Mutating a minibinder against a fungal Ras-associating domain

The target is a Ras-associating domain-containing protein from the mushroom family Psathyrellaceae, and the sequence shown may be just one domain of it.

Target sequence: MPSASHNPLPLVRIVATWNGEEYAIVDLTGTCAGSKIRDQILYKLQVPLESRADYFIYLSEIGSLAIGTPLNDEQLYYVCAERGDPSGSLKFFVSKSAYM

The site centres on a target strand running from Glu22 to Asp27. Around it lie Arg13, Val15 and Lys91 on strands, Lys44 on a helix, and loops carrying Glu21, Ile62 and Ser87. The binder, 74 residues long, lays its first strand alongside the target's and rests its first helix on the neighbouring surface.

Starting binder: PPGETEAERERRLRREYMRVFDRKAKRFLEEYAELANDPNTDIRFRITVDGGDRARVYAYIKNADGSRTVLELQ

Predicted complex (target, then binder):
Amino acid sequence: MPSASHNPLPLVRIVATWNGEEYAIVDLTGTCAGSKIRDQILYKLQVPLESRADYFIYLSEIGSLAIGTPLNDEQLYYVCAERGDPSGSLKFFVSKSAYM
Amino acid sequence: PPGETEAERERRLRREYMRVFDRKAKRFLEEYAELANDPNTDIRFRITVDGGDRARVYAYIKNADGSRTVLELQ
Repeated sequence: MPSASHNPLPLVRIVATWNGEEYAIVDLTGTCAGSKIRDQILYKLQVPLESRADYFIYLSEIGSLAIGTPLNDEQLYYVCAERGDPSGSLKFFVSKSAYM
Repeated sequence: PPGETEAERERRLRREYMRVFDRKAKRFLEEYAELANDPNTDIRFRITVDGGDRARVYAYIKNADGSRTVLELQ
């Protein structure tokens, strides 16, 4: 089943990192599905298309690089819709291992 | 702080560095919104720590024309 399509996101920019030192800015404005949000994040972090299934996206907070469990596509859309802003306050951590 | 373990110190410093990052990145995105919206531009932030344990934040910008700019965020 393809990911559900939702209302397009308003003006939302997030920042994402795989190493805690370099952060890519991702403009998610107009994106309507969590699968597309995931694709944009991984593209900006230079993850090759063929490797993307191996990567997991976590929320990141000040003080904690990764929190909680990896986000699925529905969770990714809704966290961006509920907590996203134009100033990059919403942060994600991307990792190749689900239990690191 | 007295009684702080090394692990606690490391977490505290990381929080301080991330607060500096968050503030400077927000200011950059507000000031340079048109650049941040340009799909042909790539912007990355990088955090470094100087010898005085102060976080410095840089924006690495690949402009639409292919030129590159490095800017220390204020």

All structures and outcomes here are predictions from a structural model, and none has been verified by measurement. Mutations are always in the binder, and each mutant is compared with the parent sequence, the best design up to that point.

1. What does Asn37Ser, in the second helix, do to binding? Result: predicted binding is stronger, and the mutant becomes the parent sequence. Asparagine hydrogen-bonds to target Arg13 alone, whereas serine bonds to both Arg13 and Asp27. A hydroxyl can donate and accept hydrogen bonds, which probably suits a spot between oppositely charged residues.

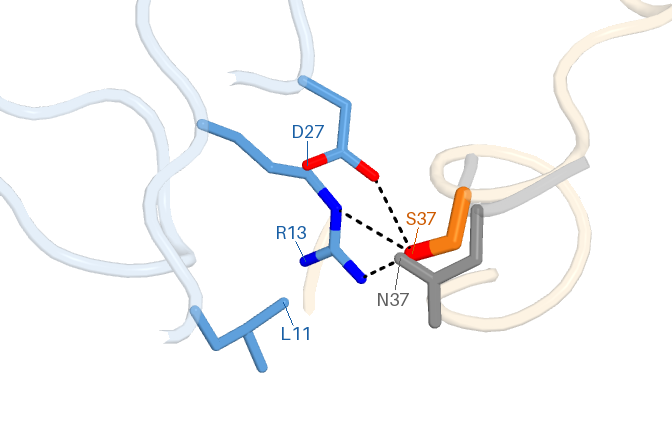
Asn37Ser beside target Arg13 and Asp27, with the old side chain gray, the new one orange and target residues blue. The close-ups each come from a single predicted structure, whose polar contacts are dashed; the text goes by what most predictions agree on, which may be fewer bonds.

2. How does Arg15Asn/Met18Tyr/Phe45Arg, spanning the first helix and first strand, compare? Result: predicted binding is about the same, so the parent stays. Position 15 only grazes the target either way. Tyr18 keeps methionine's contacts with target Tyr23, Ile62 and Lys91, reaches Glu61 and Leu65, and hydrogen-bonds to Ser60. Arg45 gives up packing on target Val15 and Ile25 for contacts with Glu21 and Tyr23. Gains and losses may cancel.

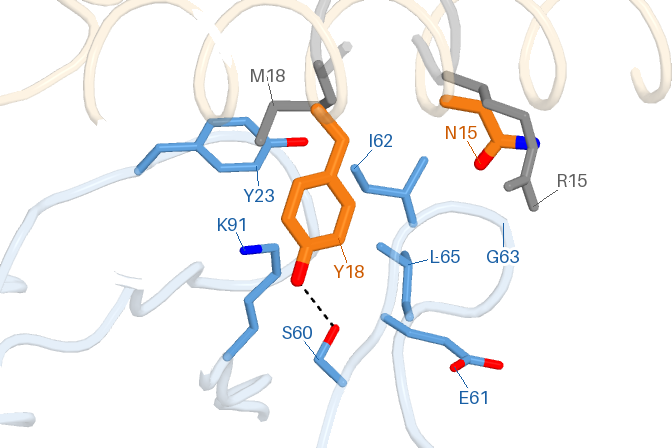
Met18Tyr and Arg15Asn near target Tyr23, Ile62 and Lys91, with the old binder laid onto the new pose.

3. What follows from Arg11Met/Phe21Trp/Ala33Lys, in the two helices? Result: the mutant is predicted to bind much more weakly and is dropped. Position 11 has no steady contact before or after. Trp21 adds target Val15 to phenylalanine's partners, Tyr23 and Lys91, while binder Phe45 loses Val15. Lys33 lacks alanine's backbone hydrogen bond to target Arg13 and brings like charges near each other. Crowding or repulsion could be responsible, but the mutations cannot be separated.

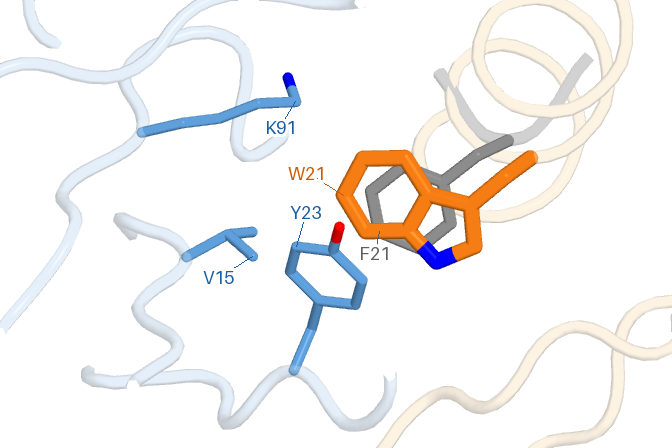
Phe21Trp with target Val15, Tyr23 and Lys91.

4. What happens with Ser37Tyr, in the second helix? Result: predicted binding is far weaker, and serine stays. Tyrosine packs against target Leu11 and Arg13 but loses the hydrogen bonds to Arg13 and Asp27. It also carries a hydroxyl, but the large ring probably holds it too far out to serve.

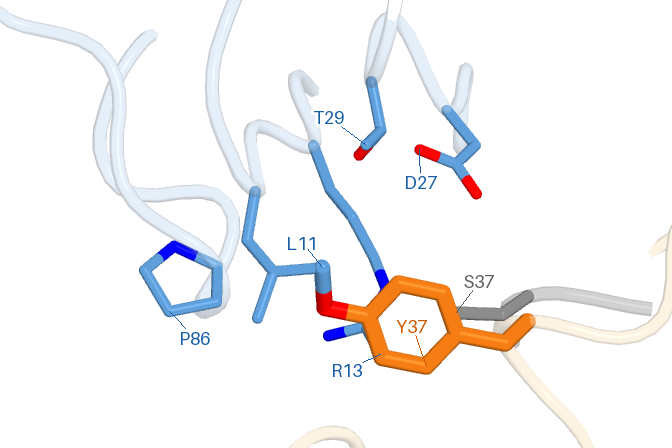
Ser37Tyr with target Leu11, Arg13 and Asp27.

5. Does Arg46Lys, in the first strand, make a difference? Result: there is little change in predicted binding, and the parent is kept. Arginine's salt bridge with target Glu22 becomes a simple packing contact. The bridge seems dispensable, perhaps because lysine preserves the positive charge and binder Arg44 also pairs with Glu22.

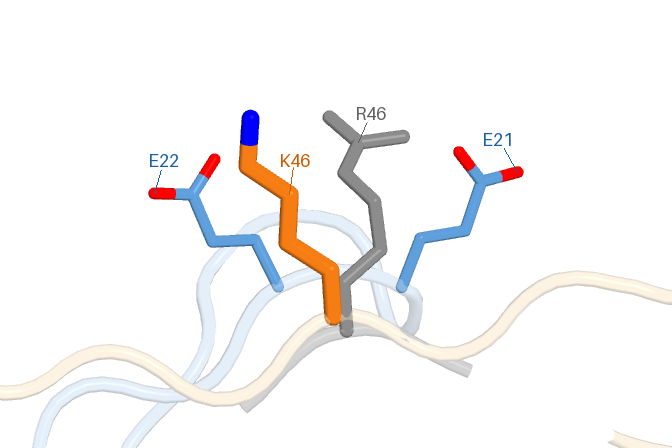
Arg46Lys near target Glu21 and Glu22.

6. How does Arg15His/Phe21Glu/Asp22Tyr, all in the first helix, fare? Result: binding is predicted to be weaker, so the mutant is set aside. His15 settles against target Gly63, but Glu21 loses phenylalanine's packing on target Tyr23 and Lys91. Tyr22 trades the salt bridge with target Lys91 for a hydrogen bond to the Gly88 backbone. Losing either the ring or the bridge could account for the decline.

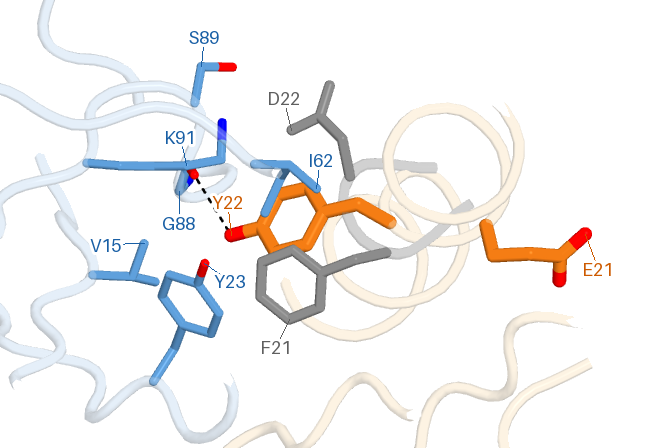
Asp22Tyr and Phe21Glu near target Tyr23, Gly88 and Lys91.

7. What is the effect of Asp42Asn, in the first strand? Result: predicted binding weakens, and aspartate is retained. Aspartate forms a salt bridge with target Lys44, whereas asparagine merely brushes Lys44 and Gln46. The two side chains have nearly the same shape, so the missing negative charge is the likely cause.

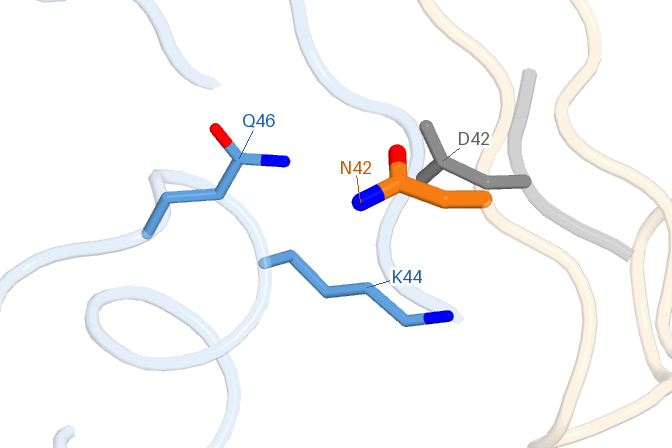
Asp42Asn near target Lys44 and Gln46.

8. What about Phe45Ile, further along that strand? Result: stronger binding is predicted, and this mutant is the new parent sequence. Isoleucine keeps the backbone hydrogen bond to target Tyr23 and the packing on Ile25, though it no longer reaches Val15. Binder Phe28 now packs on target Ile25, and binder Ile47 on target Glu21. A smaller, beta-branched side chain suits a strand and may let its neighbours settle closer.

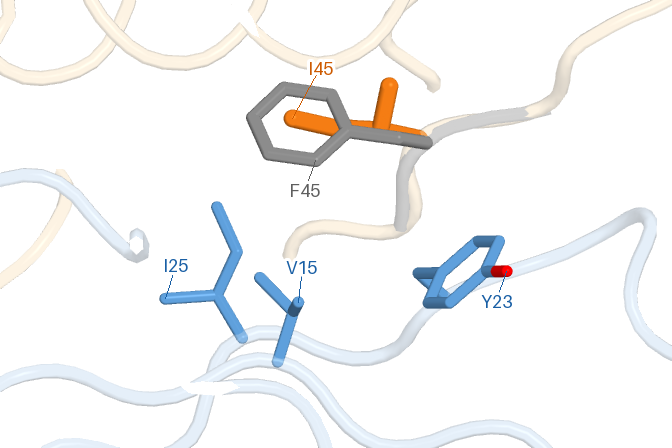
Phe45Ile with target Val15, Tyr23 and Ile25.

9. How does the binder respond to Ile47Asp, in the same strand? Result: predicted binding becomes much weaker, and isoleucine stays. Both the backbone hydrogen bond and the packing with target Glu21 disappear, and binder Met18 and Phe21 lose target Lys91. Aspartate is a poor strand former and here faces another acid, so it probably loosens this end of the pairing.

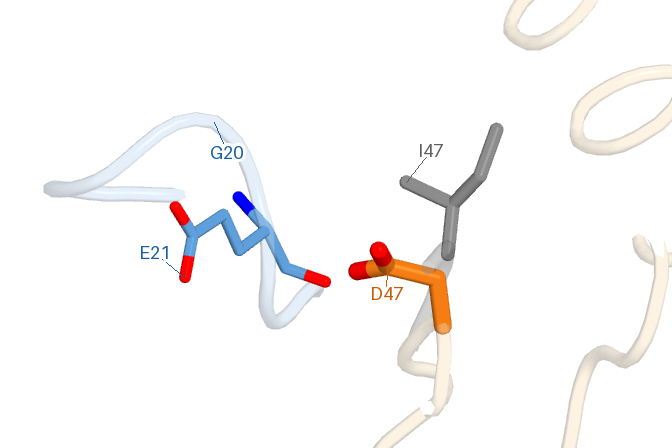
Ile47Asp near target Gly20 and Glu21.

10. What comes of Met18Gln/Phe21Asp/Arg46Leu, in the first helix and first strand? Result: the mutant is discarded, with far weaker predicted binding. Gln18 holds target Ile62 but lets go of Tyr23 and Lys91, and Asp21 has no steady partner. Leu46 touches target Glu22 without a salt bridge. As that bridge was dispensable in mutant 5, the lost hydrophobic cover over target Tyr23 is the likelier cause, though it is not tested alone.

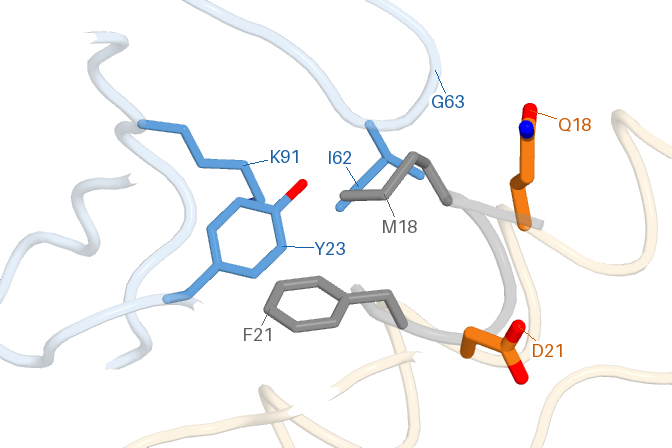
Met18Gln and Phe21Asp near target Tyr23, Ile62 and Lys91.

11. Where does Ala25Pro/Ile45Phe/Arg46Lys, again in the first helix and first strand, lead? Result: predicted binding is much weaker, and the parent stands. Pro25 loses alanine's faint contact with target Ser87, and Lys46 loses the bridge to target Glu22. Phe45 still meets target Tyr23 and Ile25, but its return undoes the mutation from mutant 8. Proline, which lacks a backbone amide hydrogen, may also distort the helix.

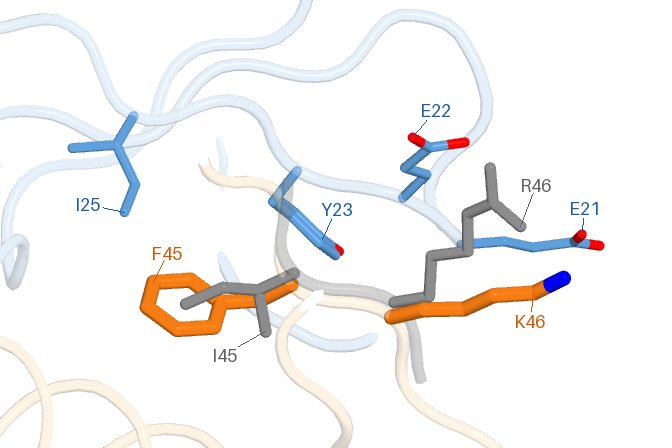
Ile45Phe and Arg46Lys along target Glu21, Glu22, Tyr23 and Ile25.

12. What does Leu29Glu, in the first helix, bring? Result: the model predicts far weaker binding, so leucine remains. Glutamate still touches target Ile25 and Ser87 and even gains a salt bridge and a backbone hydrogen bond with Arg13. Meanwhile binder Met18 and Phe21 lose target Lys91. Placing a charge against hydrophobic Ile25 probably costs more than the new bonds repay.

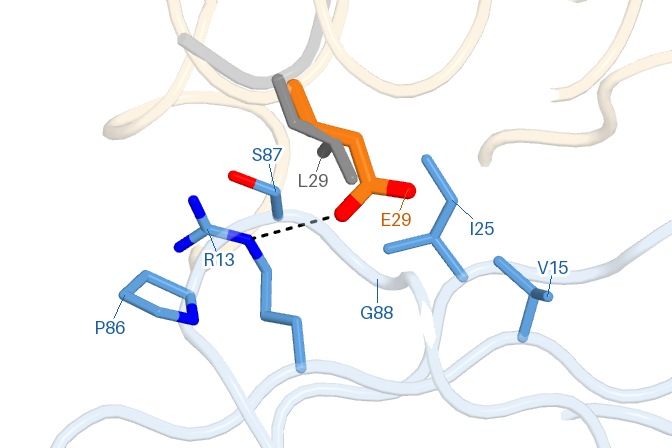
Leu29Glu among target Arg13, Ile25 and Ser87.

13. How does Thr41Ile/Arg46Lys/Arg56His, in a loop and the first two strands, perform? Result: predicted binding is stronger, and all three mutations enter the parent sequence. Ile41 makes a backbone hydrogen bond to target Lys44, which threonine only grazed. Lys46 gives up the bridge to target Glu22, and position 56 has no steady contact in either form. Binder Tyr60 and Lys62 gain hydrogen bonds to target Glu22 and Gln46, respectively. These new bonds may explain the gain, but no single mutation can be credited.

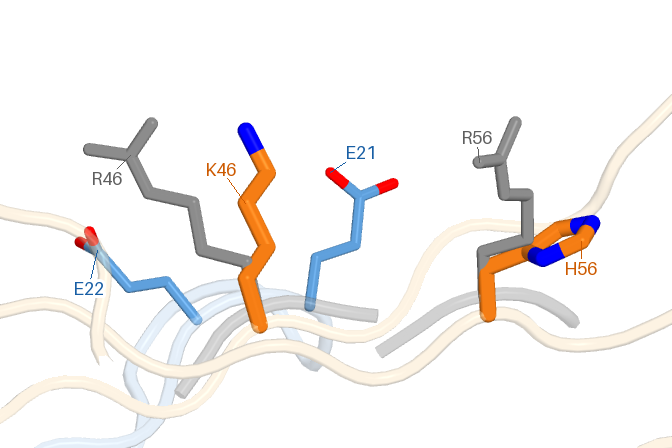
Arg46Lys and Arg56His, with target Glu21 and Glu22.

14. Does Arg44Val, in the first strand, alter binding? Result: predicted binding holds about level, and the parent is kept. Valine still packs on target Glu22 but loses the salt bridge to it, the contact with Ala24 and a hydrogen bond to the target's Lys44 backbone. A bridge between binder Asp42 and target Lys44 reappears, which may compensate.

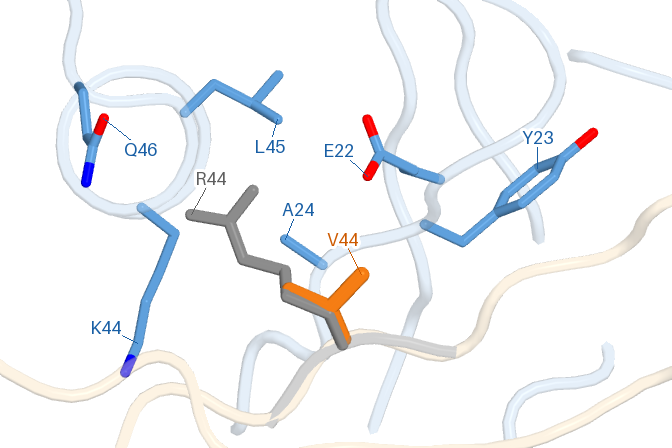
Arg44Val near target Glu22, Ala24 and Lys44.

15. What happens with Ala25Lys/Ser37Asn/Lys62Thr, in both helices and the second strand? Result: weaker binding is predicted, and the mutant goes no further. Lys25 reaches target Val15 and hydrogen-bonds to the backbone of Ser87 and Gly88. However, Asn37 loses the bond to target Asp27, and Thr62 the bond to target Gln46. Reversing the mutation from mutant 1 plausibly contributes to the decline.

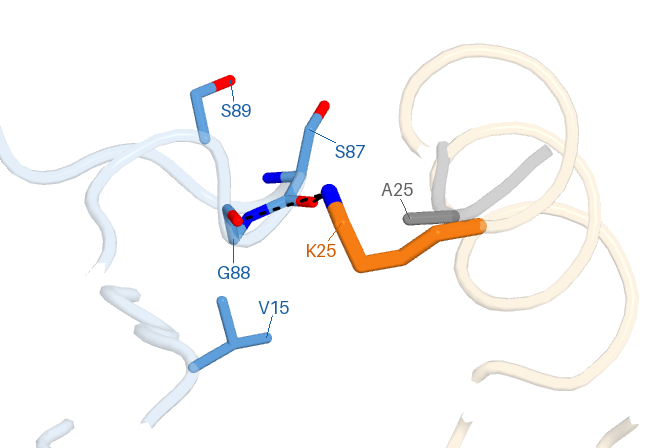
Ala25Lys with target Val15, Ser87 and Gly88.

16. What does Ala36Thr, in the second helix, change? Result: predicted binding is essentially unchanged, so alanine stays. Threonine keeps the packing on target Arg13, adds a hydrogen bond to it and touches Ile25. Next door, binder Ser37 loses its bonds to target Arg13 and Asp27, so one hydroxyl seems simply to take over from another.

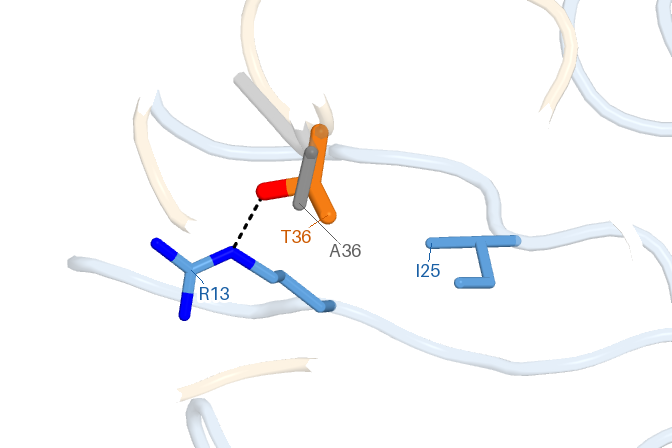
Ala36Thr with target Arg13 and Ile25.

17. How does Leu29Phe/Ile41Val/Arg44Met, in the first helix, a loop and the first strand, compare? Result: predicted binding is much the same, and the parent remains. Phe29 adds target Val15 and Gly88 to leucine's contacts, while Val41 preserves the backbone bond to target Lys44. Met44 packs along target Glu22, Tyr23 and Ala24 without arginine's polar bonds. In this combination, broader packing brings no net gain.

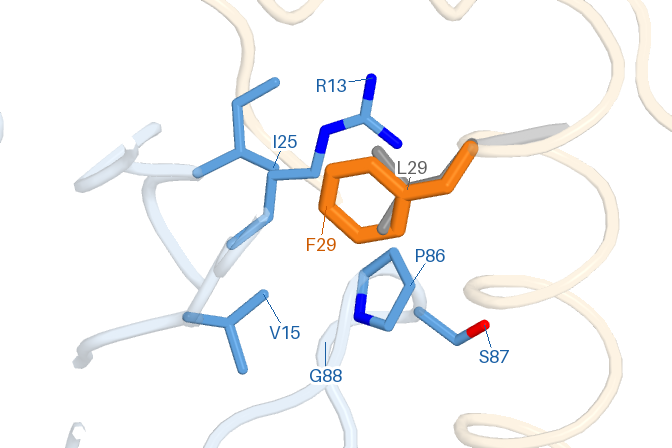
Leu29Phe among target Arg13, Val15, Ile25 and Gly88.

18. What is the effect of Ile47Leu, in the first strand? Result: the mutant and parent are predicted to bind about equally, and isoleucine is kept. Leucine loses the packing on target Glu21 but, unlike aspartate, maintains the backbone hydrogen bond. That suggests the strand pairing matters more here than the exact side-chain fit.

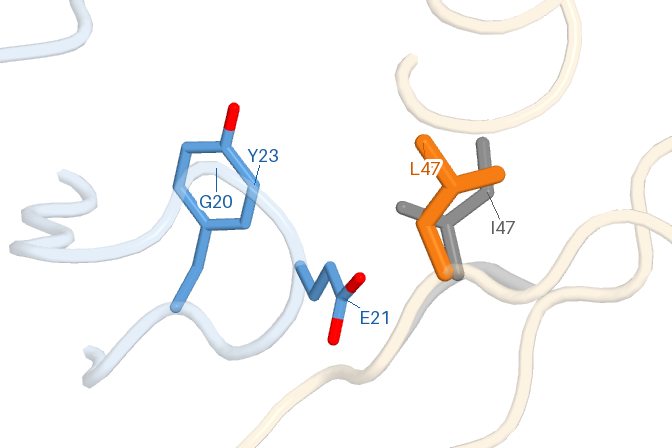
Ile47Leu near target Gly20, Glu21 and Tyr23.

19. What follows from Ala25Met, in the first helix? Result: predicted binding is weaker, and the parent is retained. Alanine only skims target Ser87, whereas methionine packs on target Val15 and Ile25. Yet binder Leu29 loses target Ile25, and binder Met18 loses target Tyr23. The longer side chain may wedge the helix away from its established contacts.

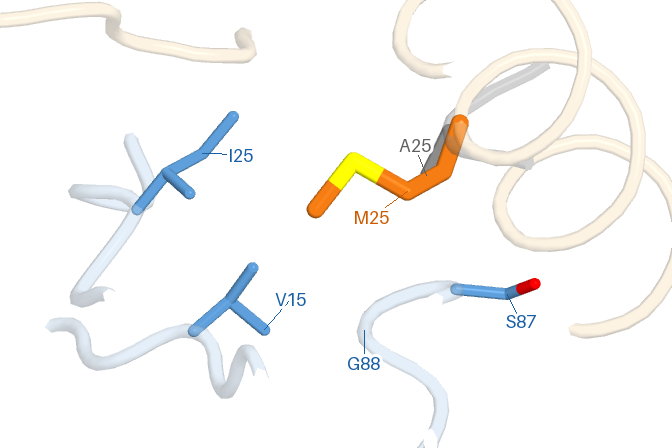
Ala25Met with target Val15, Ile25 and Ser87.

The best design overall is mutant 13, which carries Asn37Ser/Thr41Ile/Phe45Ile/Arg46Lys/Arg56His relative to the start. Its predicted binding is much stronger than the starting binder's, and its interface is modelled with confidence.

Final binder: PPGETEAERERRLRREYMRVFDRKAKRFLEEYAELASDPNIDIRIKITVDGGDRAHVYAYIKNADGSRTVLELQ

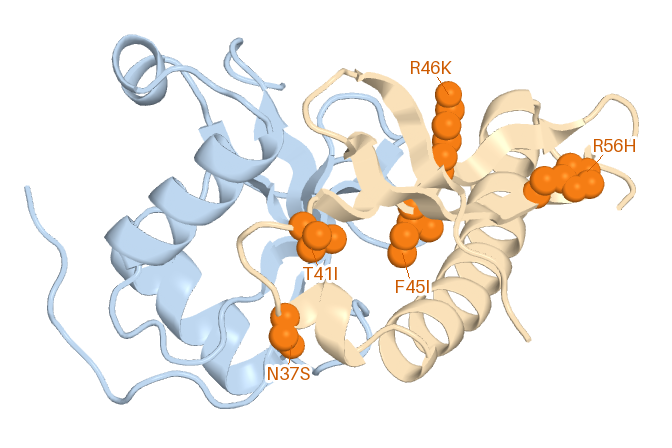
The final complex, with the target pale blue, the binder pale orange and the side chains that differ from the start as orange spheres.

What does this target want from a binder? The predictions favor a strand whose backbone pairs with target Ile25, Tyr23 and Glu21 through binder positions 43, 45 and 47. Isoleucine is preferred to phenylalanine at 45, and either isoleucine or leucine serves at 47. On the binder's first helix, they favor hydrophobic side chains at 18 and 21 over target Tyr23 and Lys91, and at 29 against target Ile25, with a small alanine at 25.

Around this core, the predictions favor serine at binder position 37, between target Arg13 and Asp27, and aspartate at 42, near target Lys44, although that salt bridge comes and goes. The final design also pairs binder Asp22 with target Lys91, and bonds binder Ile41 and Lys62 to target Lys44 and Gln46. The arginine salt bridges from binder positions 44 and 46 to target Glu22 each appear replaceable.

The predictions disfavor acids at binder positions 29 and 47, tyrosine at 37 and methionine at 25. Every mutant replacing binder Phe21 also has weaker predicted binding, though always alongside other mutations. Extra contacts are best avoided when they come at the expense of the strand pairing or the hydrophobic packing beside it.